# Side-chain requirements of a minibinder against an alpha/beta hydrolase

An exposed strand edge poses a double chemical problem: its backbone amides need hydrogen-bond partners, while the nonpolar surfaces beside it need side chains that fit. The target here, an alpha/beta hydrolase from an unclassified Bradyrhizobium (possibly one domain of it), presented such an edge between helices. A 71-residue minibinder paired with it through its second strand. All structures and binding effects were computed, and however plausible, none was measured.

Target sequence: MLSLELCGRHPDLASGLIMIDSIVLPPSHLREAPAIRQLVEGISGPNYLATSRANAWEIGCDYDDPARRKAIFDAYIRPPCEATPQYVAVSAFVNALSHDPEPAAATCRLPMAYISADVPMVNMARDLDRLQQLCPQLVVAKTMLAGHFNTIEVADQVNAMIERFLAVGMRPRAP

Starting binder: MAEESEPGLIAFPPEEIGEQVLRYPKHLPDGFVSAIVIIVLKSGIAVIYPPDAEDPEEQLEELEEFIRRHS

Every mutation was made in the binder, and each variant was compared with the parent sequence, meaning the best design up to that point.

## 1. Phe32 to Leu

Phe32, in a binder loop, rested against the target's Phe93. With Leu there, predicted binding was essentially unchanged, and the parent sequence was kept. The leucine lay against target Ile43 and Asn55 instead, suggesting that this loop could settle in more than one way.

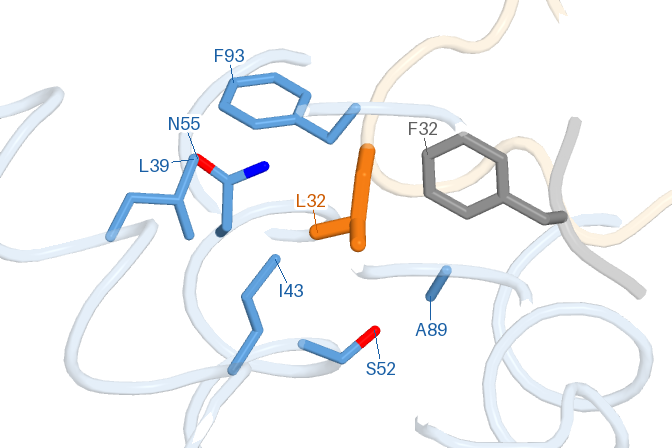
Phe32 to Leu near target Ile43, Asn55 and Phe93, with the old binder laid onto the new pose (old side chain gray, new orange, target residues blue). Dashes in these pictures mark polar contacts in a single prediction; the text follows the consensus of the predictions, so the two can differ.

## 2. Phe32 to Leu and Tyr49 to Phe

Leu again replaced Phe32, alongside a mutation of Tyr49, a third-strand residue that touched target Leu2 and Ser3 and hydrogen-bonded to the Ser3 backbone. The variant was predicted to bind about as tightly as before and was not adopted. Leu32 only grazed the target, while Phe49 still met Ser3 without the hydrogen bond, so the hydroxyl appeared dispensable.

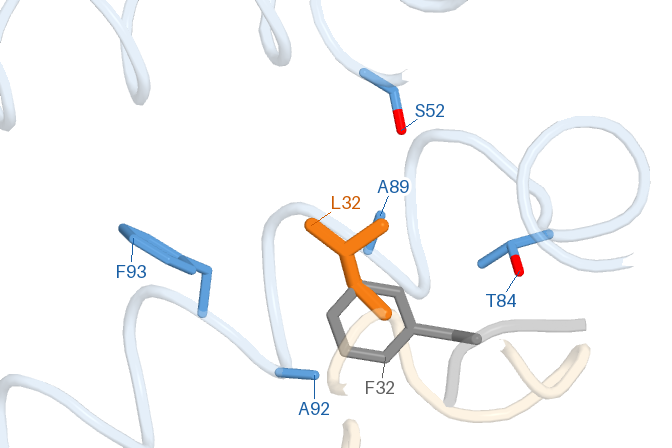
Phe32 to Leu near target Thr84, Ala92 and Phe93.

## 3. Glu54 to Asp

The binder's loop residue Glu54 lay against target Tyr87 and made a backbone hydrogen bond to Asn95. Shortening it left predicted binding much the same, so the parent sequence stood. Asp54 kept the charge and the Tyr87 contact, and its backbone bonded to target Ser91 instead, apparently an even exchange.

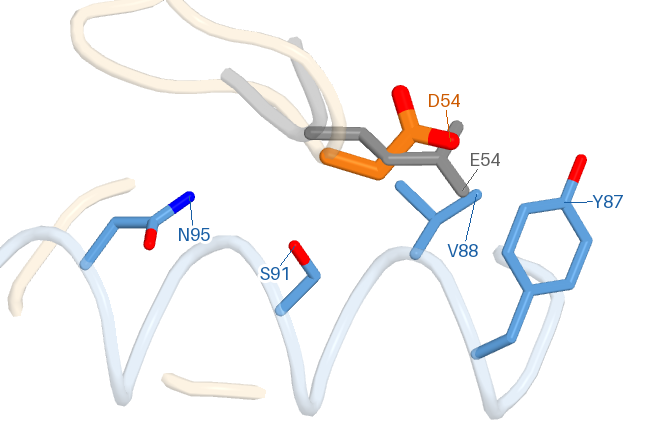
Glu54 to Asp beside target Tyr87, Ser91 and Asn95.

## 4. Pro14 to Val and Ser34 to Pro

Both positions lay in binder loops: Pro14 had no persistent target contact, and Ser34 made a backbone hydrogen bond to target His148. This variant was predicted to bind more tightly and became the parent sequence. Val14 reached target Leu166, whereas Pro34 only brushed His148. Added nonpolar contact or a stiffer approach to the pairing strand could have been responsible, but the mutations were not separated.

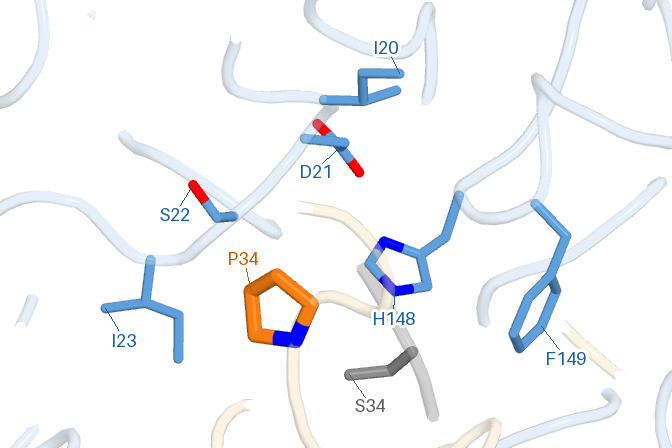
Ser34 to Pro near target Ser22, His148 and Phe149.

## 5. Val40 to Ile and Glu54 to Asp

Val40, on the pairing strand, hydrogen-bonded through its backbone to target Ser15 and Gly16 and packed against Gly16 and Met170. Glu54 now touched target Tyr87, with a backbone bond to Ser91. Tighter binding was predicted, and both mutations were carried forward. Ile40 kept the pairing and extended to target Leu166, while Asp54 retained only Tyr87. Since Asp54 alone had been neutral earlier, the extra carbon of isoleucine was the likelier cause.

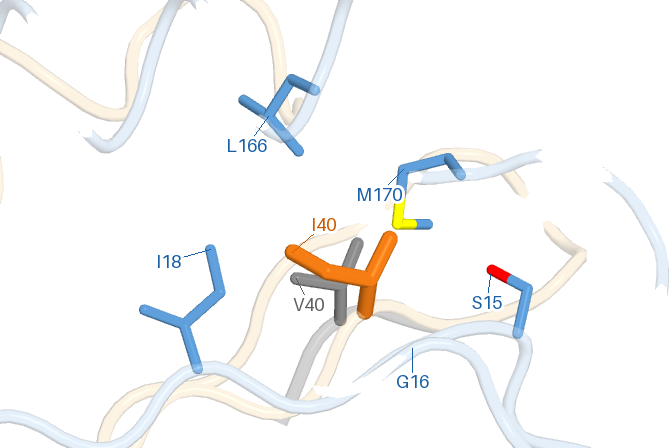
Val40 to Ile among target Ser15, Gly16, Leu166 and Met170.

## 6. Lys42 to Phe and Glu57 to Arg

Lys42, just beyond the pairing strand, lay along target Asp12 to Ser15 and formed a backbone hydrogen bond with Leu13. Glu57, in the binder's second helix, scarcely reached target Arg9. The variant was predicted to bind far more weakly and was discarded. No reliable pose emerged, so contacts offered no explanation; a rigid ring may have suited the target's loop poorly, or Arg57 may have repelled Arg9.

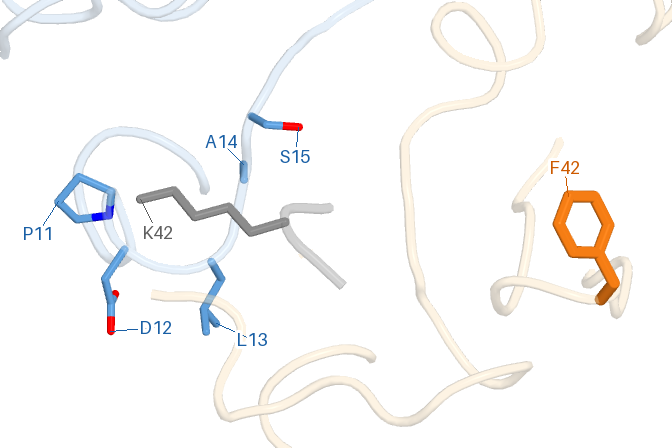
Lys42 to Phe beside target Pro11 to Ser15, with the variant laid onto the earlier design's pose.

## 7. Val14 to Trp and Ile40 to His

Val14 and Ile40 both touched target Leu166, and Ile40 also met Gly16 and Met170. Much weaker binding was predicted, and the parent sequence remained. The pose shifted: Trp14 still touched Leu166, but His40 lost that contact, as did the binder's Ile17. Excess bulk or the polar imidazole could have disturbed this nonpolar cluster.

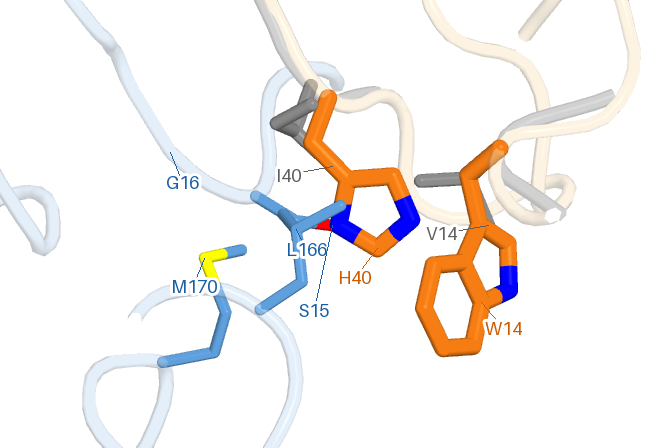
Ile40 to His and Val14 to Trp near target Gly16, Leu166 and Met170.

## 8. Tyr49 to Arg

Tyr49 lay against target Ser3 and hydrogen-bonded to its backbone. The arginine variant was predicted to bind more weakly and was set aside. Arg49 made no lasting target contact. Because Phe had been tolerated here, the missing ring probably mattered more than the missing hydroxyl.

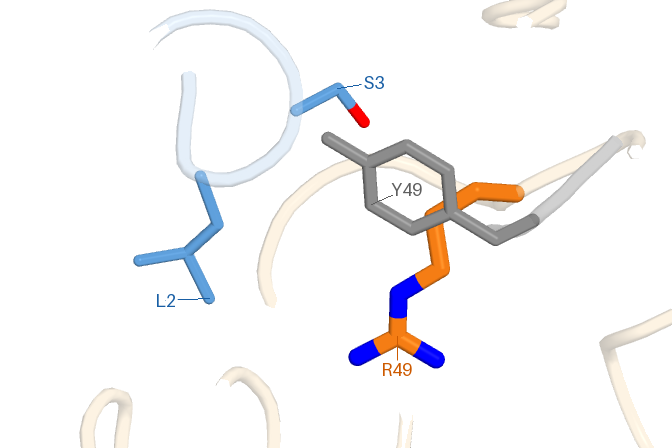
Tyr49 to Arg near target Leu2 and Ser3.

## 9. Phe32 to Leu and Lys42 to Phe

Phe32 now contacted target Pro80, Cys81, Thr84 and Phe149, with a backbone bond to Thr84, while Lys42 still followed Asp12 to Ser15. This pair was predicted to bind far more weakly and was dropped. Again the binder found no dependable pose. Suspicion fell on Phe42, common to both such variants, although it was never tested alone.

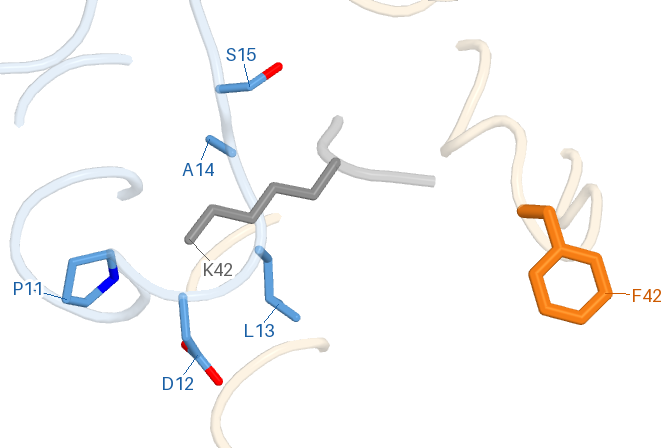
Lys42 to Phe near target Asp12, Leu13, Ala14 and Ser15, with the variant laid onto the earlier design's pose.

## 10. Gly18 to Ser

Gly18, in the binder's first helix, made only marginal contact with target Asn159. Serine made no appreciable difference to predicted binding and was not retained. It packed against Asn159 and hydrogen-bonded to target Glu163, but such a bond may merely have replaced bonds to water.

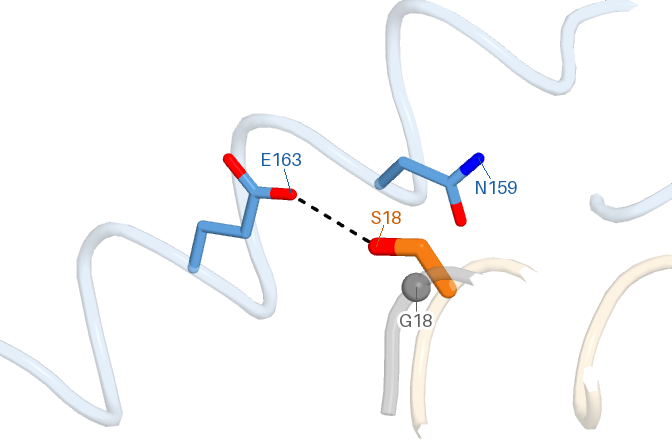
Gly18 to Ser beside target Asn159 and Glu163.

## 11. Leu22 to Ala and Lys42 to Asn

The binder's Leu22, also in the first helix, grazed target Thr151 and Ala155; Lys42 spanned target Asp12 to Ser15. Binding was predicted to be weaker, leaving the parent sequence in place. Ala22 had no steady contact. Asn42 kept the Leu13 backbone bond and added one to the Asp12 backbone, but lost lysine's packing. That loss may have outweighed the new bond, though Ala22 could also have contributed.

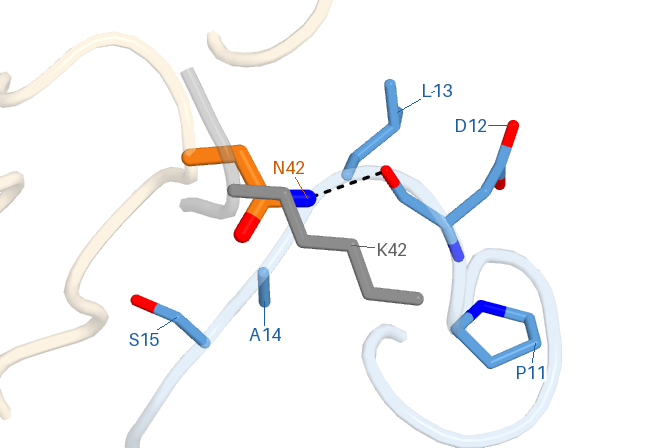
Lys42 to Asn along target Pro11 to Ser15.

## 12. Leu41 to Trp and Asp52 to Ser

Leu41, on the pairing strand, lightly touched target Leu13, Ala14 and Ser15, and the binder's loop residue Asp52 rested on target Ala92. The variant was predicted to bind much more weakly and was not kept. Trp41 packed against target Leu6, Leu13 and Ala14, but neighbouring Ile40 lost a backbone hydrogen bond to Ser15, and the new Ser52 hardly reached Ala92. The indole may have strained the pairing, although its effect was not isolated.

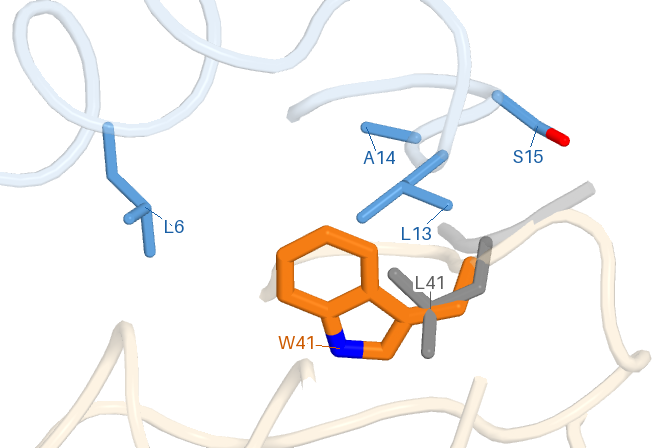
Leu41 to Trp near target Leu6, Leu13, Ala14 and Ser15.

## 13. Asp30 to Asn

Asp30, in a binder loop, was in faint contact with target Pro85. With the neutral amide, the binder was predicted to bind more tightly, and this became the parent sequence. Asn30 packed against target Thr84 and Val88, Gly31 gained a backbone bond to Thr84, and Phe32 left target Cys81 for Leu39 and Ile43. Removing the charge probably made it easier for this loop to lie against a largely nonpolar surface.

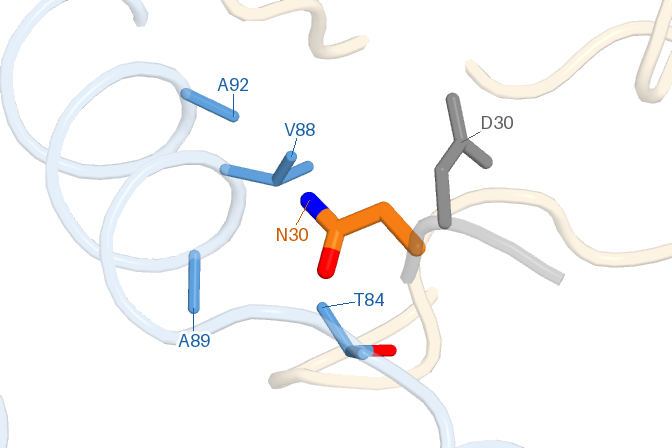
Asp30 to Asn near target Thr84 and Val88, with the old binder laid onto the new pose.

## 14. Phe32 to Ile and Ile40 to Val

Phe32 now sat among target Leu39, Ile43, Ser52, Ala89 and Phe93, while Ile40 met Gly16, Leu166 and Met170. Weaker binding was predicted, and neither mutation was kept. Ile32 touched only Ala89, and Val40 preserved the strand pairing but lost Leu166. Both smaller side chains gave up nonpolar contact, so either could have contributed.

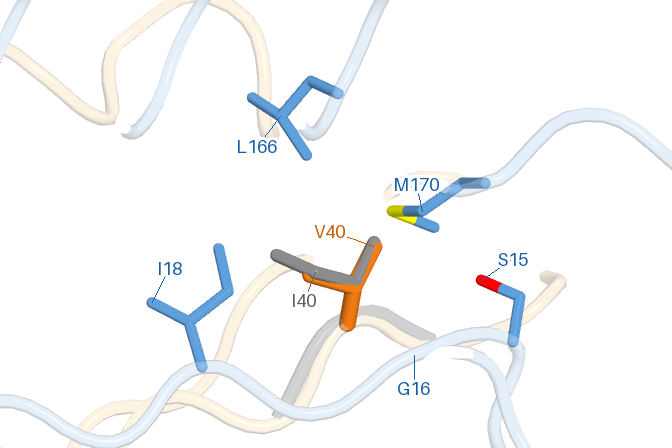
Ile40 to Val near target Gly16, Leu166 and Met170.

## 15. Ile40 to Thr

Ile40 paired with the backbone of target Ser15 and Gly16 and packed against Gly16, Leu166 and Met170. The threonine variant was predicted to bind more weakly and was not adopted. Thr40 kept the pairing and added hydrogen bonds to Ser15 and the Gly16 backbone, but lost the packing. Polar bonds seemingly could not replace nonpolar contact here.

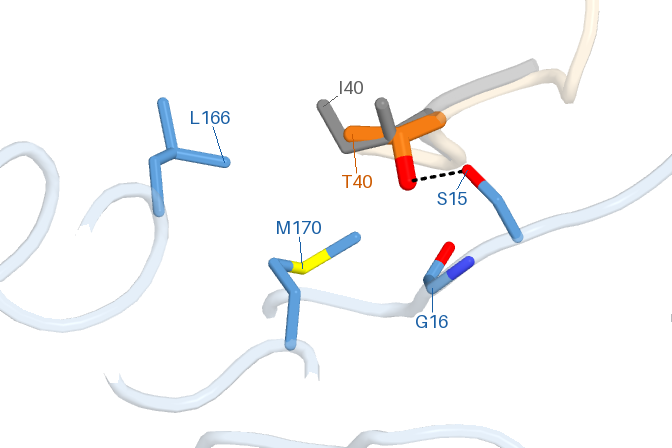
Ile40 to Thr among target Ser15, Gly16, Leu166 and Met170.

## What this target asked of a binder

The best design was variant 13, carrying Pro14 to Val, Asp30 to Asn, Ser34 to Pro, Val40 to Ile and Glu54 to Asp. It was predicted to bind far more tightly than the starting binder, with a confidently modelled interface.

Final binder: MAEESEPGLIAFPVEEIGEQVLRYPKHLPNGFVPAIVIIILKSGIAVIYPPDADDPEEQLEELEEFIRRHS

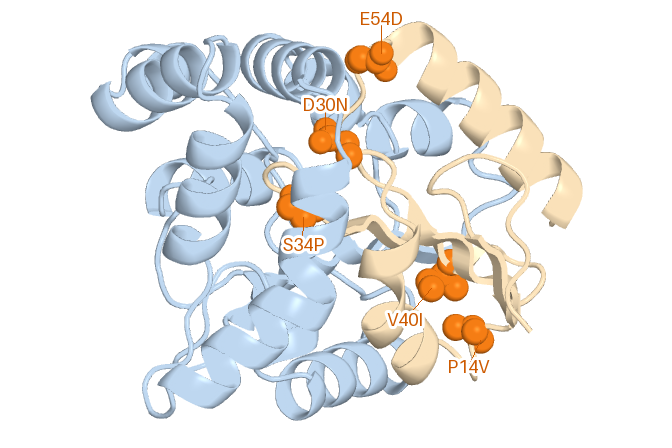
The final complex, with the target pale blue, the binder pale orange and the side chains that differ from the start as orange spheres.

The predictions favored a binder strand whose Ile36, Ile38 and Ile40 paired with target Ile20, Ile18, Ser15 and Gly16. Beside it, they favored aliphatic side chains at binder positions 14, 17 and 40 around target Leu166, with isoleucine best among those tried at 40. The binder's second helix covered target Leu6 with Leu60, Leu63 and Ile67, although these were never varied.

Elsewhere in the binder, the predictions favored neutral Asn over Asp at 30, an aromatic ring at 49 and, less certainly, lysine's long flexible chain at 42. Phe32 filled a mostly nonpolar pocket in the final pose, though Leu had been tolerated early on. Thr40 and Arg49 were each disfavored alone, while Trp14, His40, Trp41 and Phe42 appeared in the variants predicted to bind most weakly, always with a second mutation. Overall, the predictions favored closely fitted nonpolar contact around an intact strand pairing over added bulk or extra side-chain hydrogen bonds.